The target was a nucleotidyltransferase domain-containing protein from Nitrospira sp.: MRTIDTLSAQEHAALSDLRKRVDEALPGRSLRWTLFGSRARGDAEPDSDMDVLLELDVERLDLATKRRIRRLAGEVSLKHGLVISFLLVDQVQARERGDYSILTNIREEGIPL

The starting binder was an antibody Fv: VH: QVQLVQSGAEVKKPGSSVKVSCKASGGSFNNFIDSWVRQAPGQGLEWMGWIFSRYDYTNYAQKFQGRVIITADESSNTAYMELNSLKSEDTAVYYCAKVIIDFGRGGTNTLRFDNEIWGQGTMVTVSS VL: DIVLTQTPLSLPVSLGDQASISCRSSQSVVDNGGNTYLHWYLQKPGQSPKLLIYKVSNRASGVPDRFSGSGSGTDFTLKISRVEAEDLGVYFCSQFLPPDYTTFGAGTKLELK

This is the structural model for those sequences.
């Protein structure tokens, strides 16, 4: 069982840097950040992805904005030596994804950032 | 055992475009940077740009900004370099190179330079 | 932009000679972690460049131990203890550290007297 206090210095630095870059690119639009997957569960291998759920206050996330966020993930990944895997959720997806189990499982098993 | 195979030689007219492909085979690929380097006849190596294909994250040499487009299709393990508005000075051999990124070491640059692979080169001749 | 200056541009040798090639960087090529991303390539006639030495002093796989690299700060050297015929060609130094752009020196042609 992991909490934010049990993350490595590398994981903290990568997540902090990522959050800063995204907040600068999309001021006031990030609603919730959740680390999930093996690094949140504590069974990650050294080369495991850093799985990040980002819920956005954006009605519909357009392709240009998706590419900006992917680029930021690439910059952080290269700088900090970690693979970042984003799951981005806009308001349309939040409403249309009636599949309760996917997002609920992430929020229940993940680490709020 | 990774091999990079580039598309064949091309003869182009000034003002046209060329798109060179670079297909990786013979291995399993995760996380790599594809670089593009050219060499005019009798000249040195000139870096054009690279792509980190997983994130569609590109960086171009200033000289080629606005004329070069580097893309990748991770599902086919193929990178592409497109050079627009060709001039006779663009006559060169165009190489792709691939550097593997070995994540998971924590806090350090993890590029596996000892696994760097180069394609065979693609001659592009620009003449009227 | 980082400029890599190689000297000499042409190096005539006899087989069995020791050869030494210099590369000087206009700026430091050391990252915040103390790693130096200065590399050496050999290009034989009609062939693609081939990595010889990475990160100053590490031989790439299959590179004979007669090749050695050294240097620090902005001054770097490639040495060949006993030149063999297969060593003839053009040697390039290179700086490569993403997300920074890549630079090559102008090359040093190692050729028979």
């Amino acid at each position: 069982m992991r909490t934010i206090d049990t993350l490595s210095a590398q994981e903290h630095a990568a997540l902090s840097d990522l959050r800063k870059r995204v907040d600068e690119a999309l001021p006031g639009r990030s609603l919730r950040w959740t680390l999930f997957g093996s690094r949140a569960r504590g069974d990650a291998e050294p080369d495991s992805d850093m799985d990040v759920l980002l819920e956005l206050d954006v009605e519909r996330l357009d392709l240009a904005t998706k590419r900006r966020i992917r680029r930021l993930a690439g910059e952080v990944s290269l700088k900090h030596g970690l693979v970042i895997s984003f799951l981005l959720v806009d308001q349309v997806q939040a409403r249309e994804r009636g599949d309760y189990s996917i997002l609920t499982n992430i929020r229940e098993e993940g680490i709020p950032l | 055992q990774v091999q990079l195979v580039q598309s064949g030689a091309e003869v182009k007219k000034p003002g046209s475009s060329v798109k060179v492909s670079c297909k990786a085979s013979g291995g399993s690929f995760n996380n790599f940077i594809d670089s593009w380097v050219r060499q005019a006849p009798g000249q040195g190596l000139e870096w054009m740009g690279w792509i980190f294909s997983r994130y569609d994250y590109t960086n171009y040499a200033q000289k080629f900004q606005g004329r070069v487009i580097i893309t990748a299709d991770e599902s086919s393990n193929t990178a592409y370099m497109e050079l627009n508005s060709l001039k006779s000075e663009d006559t060169a051999v165009y190489y792709c190179a691939k550097v593997i990124i070995d994540f998971g070491r924590g806090g350090t640059n993890t590029l596996r330079f000892d696994n760097e692979i180069w394609g065979q080169g693609t001659m592009v001749t620009v003449s009227s | 932009d980082i400029v890599l200056t190689q000297t000499p541009l042409s190096l005539p040798v006899s087989l069995g000679d020791q050869a030494s090639i210099s590369c000087r960087s206009s700026q430091s090529v050391v990252d915040n972690g103390g790693n130096t991303y200065l590399h050496w390539y050999l290009q034989k006639p009609g062939q693609s460049p081939k990595l010889l030495i990475y990160k100053v002093s590490n031989r790439a796989s299959g590179v004979p131990d007669r090749f050695s690299g050294s240097g620090s700060g902005t001054d770097f050297t490639l040495k060949i203890s006993r030149v063999e015929a297969e060593d003839l060609g053009v040697y390039f130094c290179s700086q490569f550290l993403p997300p920074d752009y890549t630079t090559f020196g102008a090359g040093t042609k190692l050729e028979l007297k």

The site ran along the target's helix from Arg67 to Lys79, through Gly81 and Leu82, and into a strand at Val83 and Ile84, with Asp49 on a nearby loop. Residues are numbered sequentially along each chain. Nothing here was made or tested, so all structures and outcomes are predictions.

The first step was heavy-chain Tyr55→Phe. The tyrosine, in CDR-H2, lay against the target's Arg70, Ala73, Gly74, Ser77 and Ile84, hydrogen-bonding to Ser77 and the Ile84 backbone. Predicted recognition was far better, and the variant became the working design. Phenylalanine gave up both hydrogen bonds, kept the packing and added Val83. This largely nonpolar patch probably did not repay the cost of burying a hydroxyl.

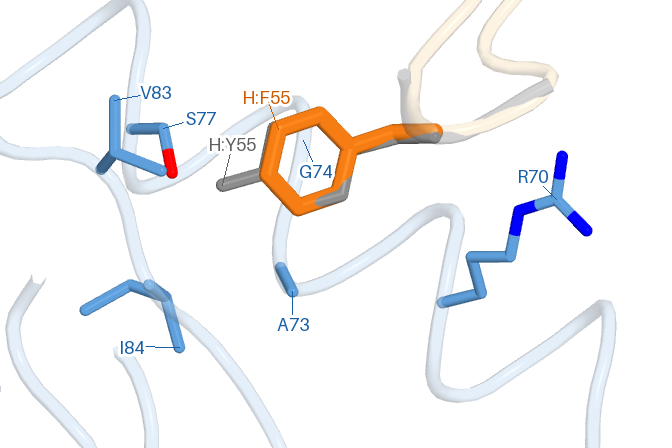
Heavy-chain Tyr55→Phe, old side chain gray and new orange, with target residues including Ala73, Ser77, Val83 and Ile84 in blue. Only one of the repeated predictions is pictured each time, with dashes for its possible hydrogen bonds; the text counts only contacts that most of the models share.

The next step paired heavy-chain Tyr57→Asp with Phe103→Leu. Tyr57, in CDR-H2, had lain along the target helix near Arg71, Glu75 and Leu78, while Phe103, in CDR-H3, covered Ser77, Gly81, Leu82 and Val83. The pair was predicted to leave a far poorer binder and was dropped. No reliable pose emerged. Losing two aromatic rings may have been too much, but neither mutation could be blamed individually.

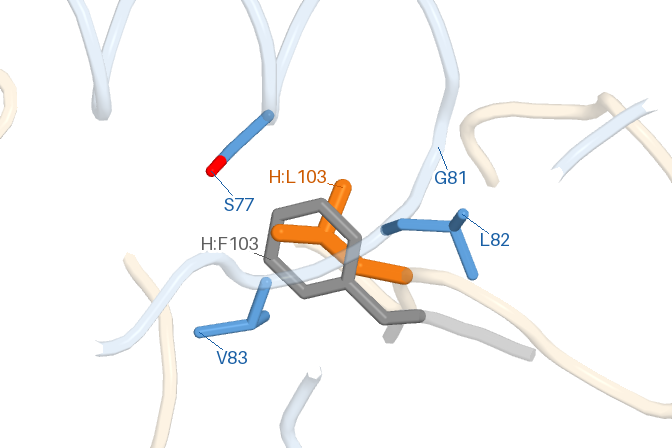
Heavy-chain Phe103→Leu beside target Ser77, Gly81, Leu82 and Val83.

Heavy-chain Asn30→Arg and Ile101→Leu also came together. Asn30, in CDR-H1, had no lasting target contact, and Ile101, in CDR-H3, only grazed the target's Leu78. The pair improved modelled binding, and both were carried forward. Arg30 formed a salt bridge with target Asp49, Leu101 still only grazed Leu78, and heavy-chain Phe103 gained contact with Leu78. The charge pairing was a plausible cause, though neither mutation was tried alone.

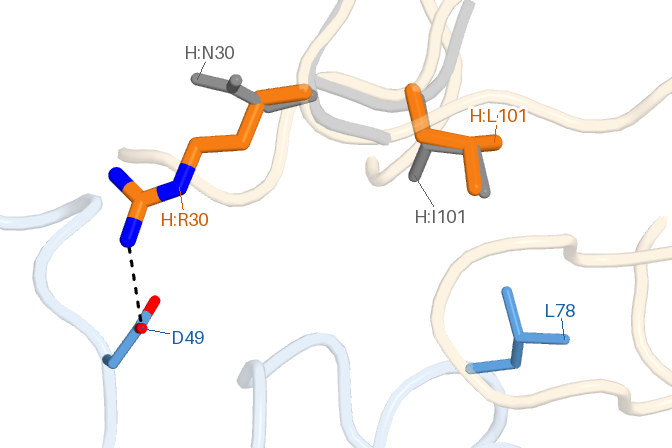
Heavy-chain Asn30→Arg and Ile101→Leu with target Asp49 and Leu78.

Heavy-chain Phe103→Ala removed the ring that now rested on target Ser77, Leu78, Gly81, Leu82 and Val83. With it applied, predicted binding was greatly reduced, so Phe103 stayed. Alanine only brushed Pro46, Asp47, Gly81, Leu82 and Val83. A methyl group was probably too small to cover the surface where the helix ends.

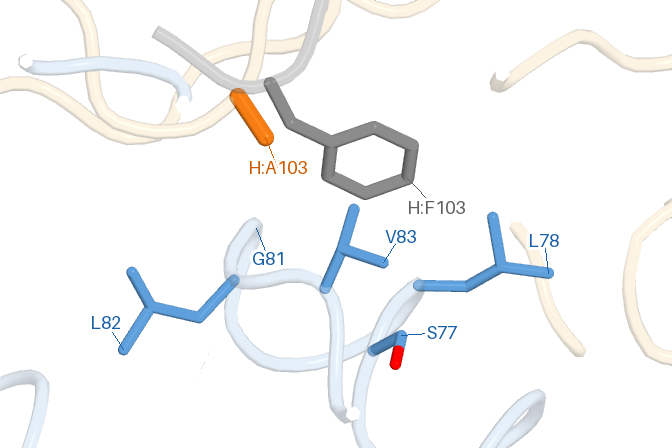
Heavy-chain Phe103→Ala beside target Ser77, Leu78, Gly81, Leu82 and Val83.

Heavy-chain Phe32→Pro changed a CDR-H1 residue with no stable hold on the target. The computed call was a loss, and the mutation was discarded. Proline made no steady contact either, but heavy-chain Phe103 came away from target Ser77 and Leu78. Proline's constrained backbone, or the missing ring, may have altered how the loops were supported.

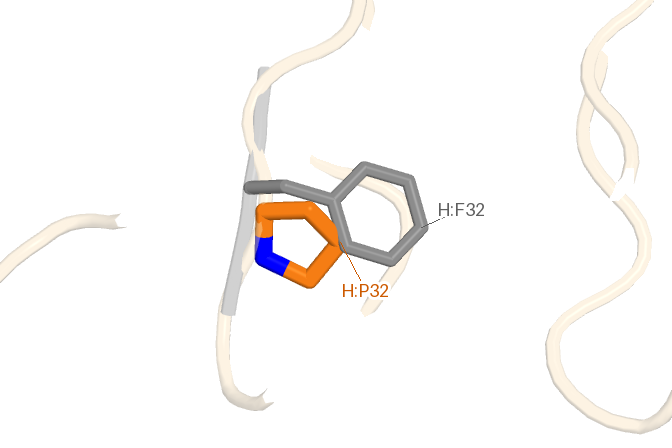
Heavy-chain Phe32→Pro, with no target residue close enough to draw.

Heavy-chain Arg54→His replaced a CDR-H2 residue that formed a salt bridge with target Asp49 and a backbone hydrogen bond to Arg70. The predicted verdict was strongly destabilizing for binding, and arginine was retained. Histidine preserved the backbone bond but lost the salt bridge, and packing on Leu78 thinned. Being shorter and mostly uncharged, it was presumably a poor partner for Asp49.

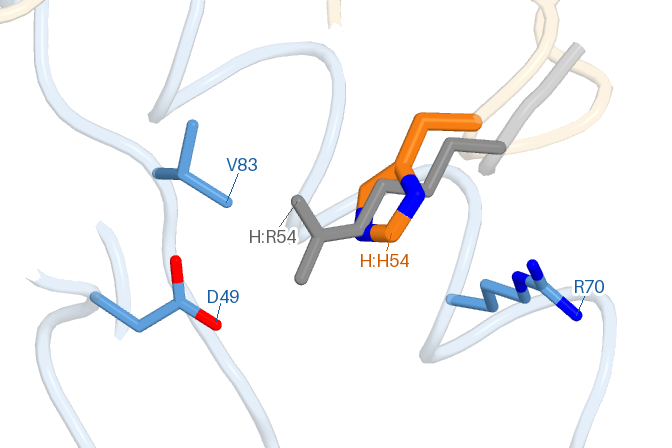
Heavy-chain Arg54→His with target Asp49, Arg70 and Val83.

Heavy-chain Phe103→Asp put a carboxylate in place of the ring covering target Ser77, Leu78 and Gly81 through Val83. Modelled recognition in this variant was far poorer, and it was set aside. The complex could not be placed with confidence. Like alanine, aspartate lacked a broad nonpolar face, and its charge would probably have been costly to bury.

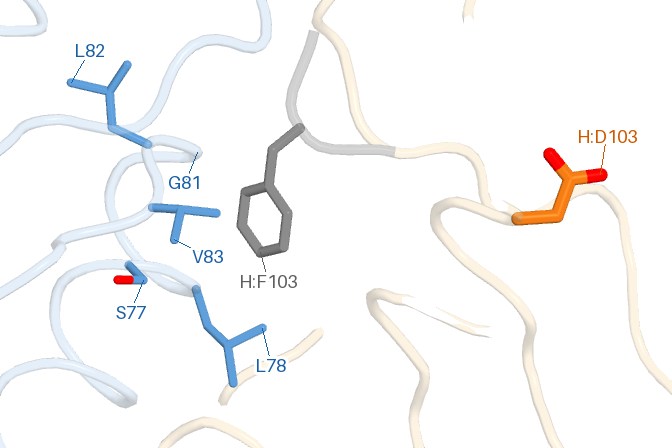
Heavy-chain Phe103→Asp, laid onto the earlier design's pose, near target Leu78, Gly81, Leu82 and Val83.

Light-chain Asp31→His altered a CDR-L1 residue that had no consistent target contact. Against the working design it was predicted to give a better binder, and it was adopted. Histidine formed no steady contact either, and heavy-chain Phe103 lost its packing on target Leu78. The contacts did not explain the gain.

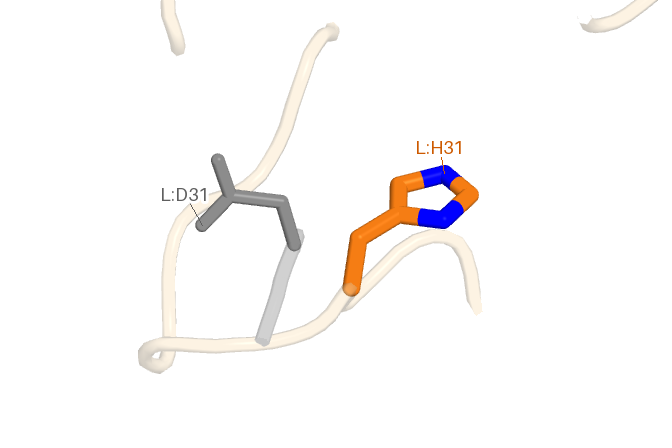
Light-chain Asp31→His, with no target residue within drawing range.

Light-chain Tyr101→Gly removed a CDR-L3 side chain with no regular target contact. It improved predicted binding and joined the working design. Glycine also stayed off the target, while heavy-chain Ile33 regained packing on target Leu78. Less bulk or more flexibility may have let neighboring loops settle.

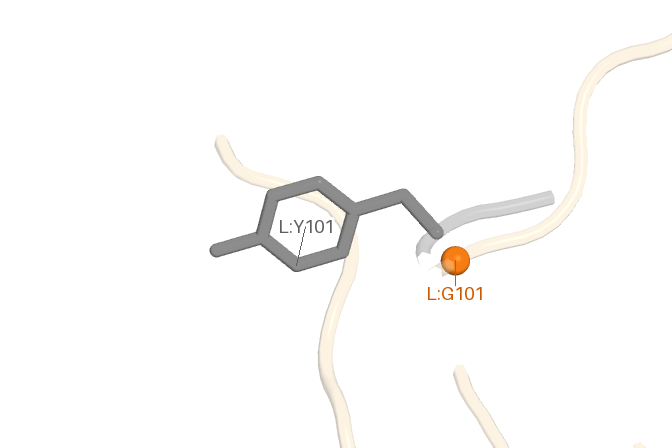
Light-chain Tyr101→Gly, with no target residue near enough to show.

Heavy-chain Tyr57→Ser took away the ring lying on target Arg71, Glu75 and Leu78. With this mutation, binding was expected to be reduced, and tyrosine stayed. Serine hydrogen-bonded to the Arg71 backbone, but heavy-chain Phe52 lost contact with target Gly74, as did light-chain Pro99 with target Glu75. One hydrogen bond apparently could not replace a well-fitted ring.

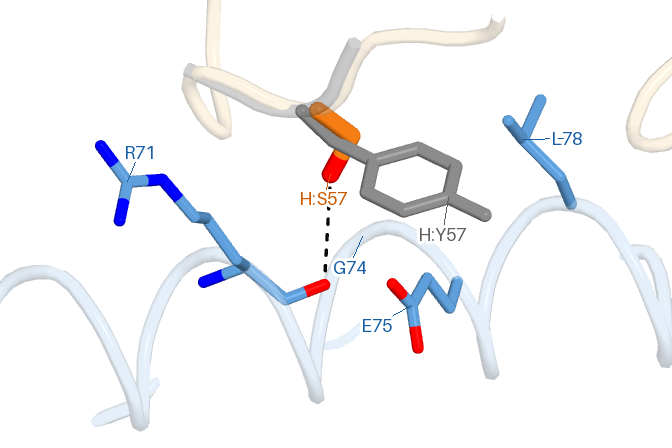
Heavy-chain Tyr57→Ser beside target Arg71, Gly74, Glu75 and Leu78.

Heavy-chain Ile33→Arg changed a CDR-H1 residue that sat against the target's Leu78. The computed call was a large loss, and the mutation was not kept. The variant had no dependable pose. A long, charged side chain probably could not be accommodated among the nonpolar residues surrounding that leucine.

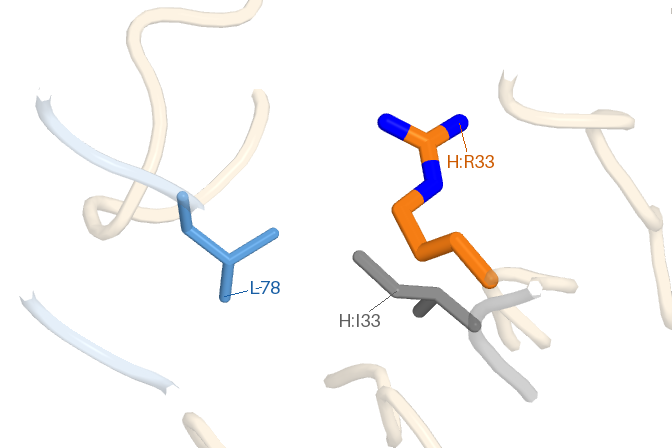
Heavy-chain Ile33→Arg next to target Leu78.

Heavy-chain Asn109→Ser shortened a CDR-H3 residue that made no lasting target contact. The predicted verdict was roughly neutral, and the working design kept asparagine. Serine only skimmed the target's Gln10 and His80. Exchanging small polar residues at the rim of the interface seemed to matter little.

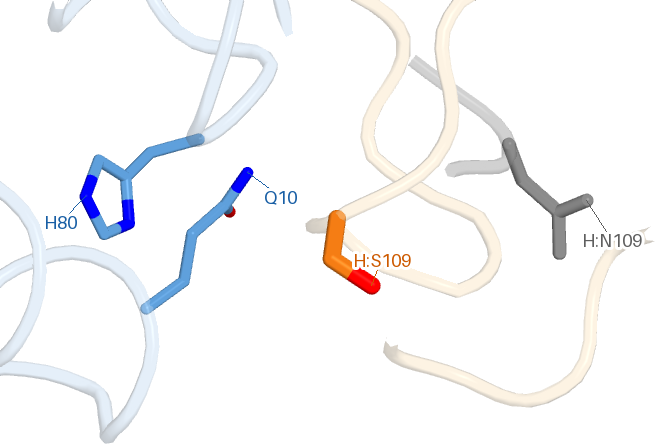
Heavy-chain Asn109→Ser near target Gln10 and His80, with the old binder laid onto the new pose.

Heavy-chain Phe55→Leu replaced the ring seated on target Arg70, Ala73, Gly74, Val83 and Ile84. Predicted recognition was far poorer, so phenylalanine remained. Leucine packed only against Val83, and heavy-chain Arg54 lost its backbone bond to Arg70. A few new contacts elsewhere did not compensate. Nonpolar character alone seemed insufficient, with the patch favoring a ring's reach and flatness.

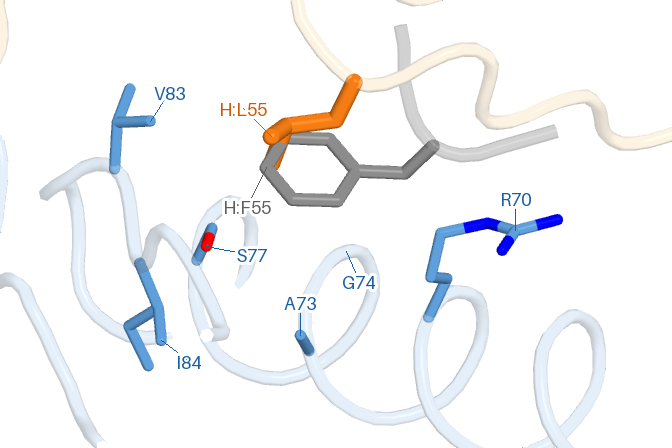
Heavy-chain Phe55→Leu among target Arg70, Ala73, Gly74, Val83 and Ile84.

Heavy-chain Phe55→Tyr returned the original hydroxyl to the ring on that same patch. It was predicted to leave a poorer binder than the working design and was not adopted. The hydrogen bonds to target Ser77 and the Ile84 backbone reappeared, while the ring lost Val83 and heavy-chain Phe52 lost target Gly74. As in the first step, close nonpolar packing appeared to be worth more than those bonds.

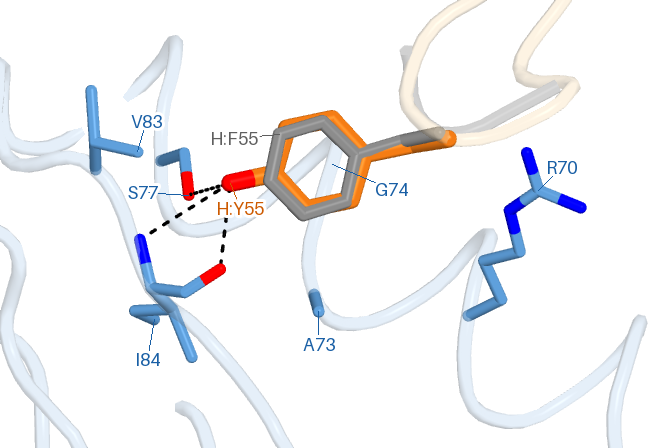
Heavy-chain Phe55→Tyr among target Gly74, Ser77, Val83 and Ile84.

Heavy-chain Tyr57→Trp enlarged the ring resting on target Arg71, Glu75 and Leu78. It greatly worsened modelled binding and was discarded. Tryptophan kept those contacts and added Gly74, but heavy-chain Ile33 and Trp50 came off Leu78, and Phe52 came off Gly74. The larger ring probably displaced its neighbors. Taken with serine, this suggested a space sized for tyrosine.

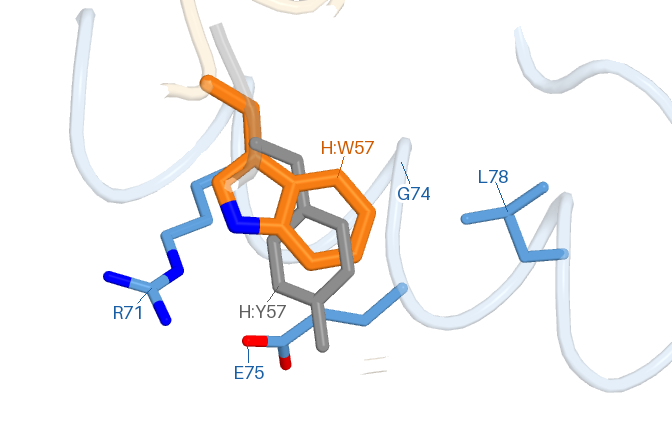
Heavy-chain Tyr57→Trp beside target Arg71, Gly74, Glu75 and Leu78.

The best design carried heavy-chain Asn30→Arg, Tyr55→Phe and Ile101→Leu with light-chain Asp31→His and Tyr101→Gly. It had a confidently modelled interface and was predicted to bind far better than the start.

Its sequence was: VH: QVQLVQSGAEVKKPGSSVKVSCKASGGSFRNFIDSWVRQAPGQGLEWMGWIFSRFDYTNYAQKFQGRVIITADESSNTAYMELNSLKSEDTAVYYCAKVILDFGRGGTNTLRFDNEIWGQGTMVTVSS VL: DIVLTQTPLSLPVSLGDQASISCRSSQSVVHNGGNTYLHWYLQKPGQSPKLLIYKVSNRASGVPDRFSGSGSGTDFTLKISRVEAEDLGVYFCSQFLPPDGTTFGAGTKLELK

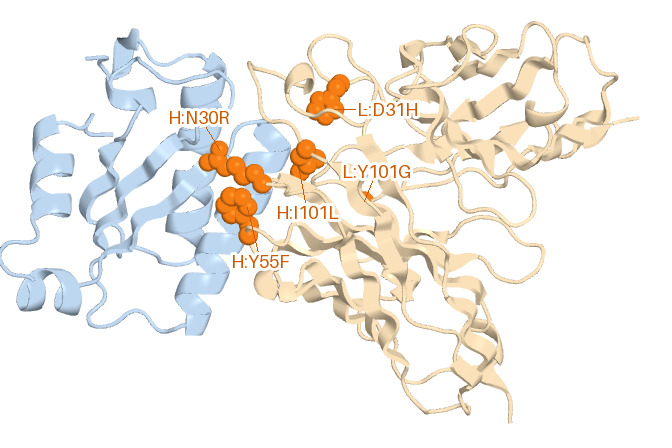
The final complex, target pale blue and binder pale orange, with side chains that differ from the start as orange spheres.

For this target, the predictions favored three aromatic side chains on the heavy chain: Phe55 on the patch formed by target Ala73, Gly74, Val83 and Ile84, Tyr57 along the helix, and Phe103 over Gly81 through Val83. The target's Leu78 was enclosed by heavy-chain Ile33, Trp50, Phe52 and Tyr57 and light-chain Pro98 and Pro99, a largely nonpolar cluster worth preserving.

Complementary charges bordered this core. Target Asp49 paired with heavy-chain Arg54 and Arg30, with the evidence clearer for Arg54. Heavy-chain Asp56 paired with target Arg67 and Arg71 but was never varied. Light-chain His31 and Gly101 were favored without steady target contact.

On the heavy chain, the predictions argued against charge at 33 or 103, shrinking the rings at 55, 57 or 103, and enlarging the one at 57. They also disfavored a hydroxyl at 55, histidine at 54 and proline at 32. At 55 and 57, they preferred a well-fitted ring to extra hydrogen bonds.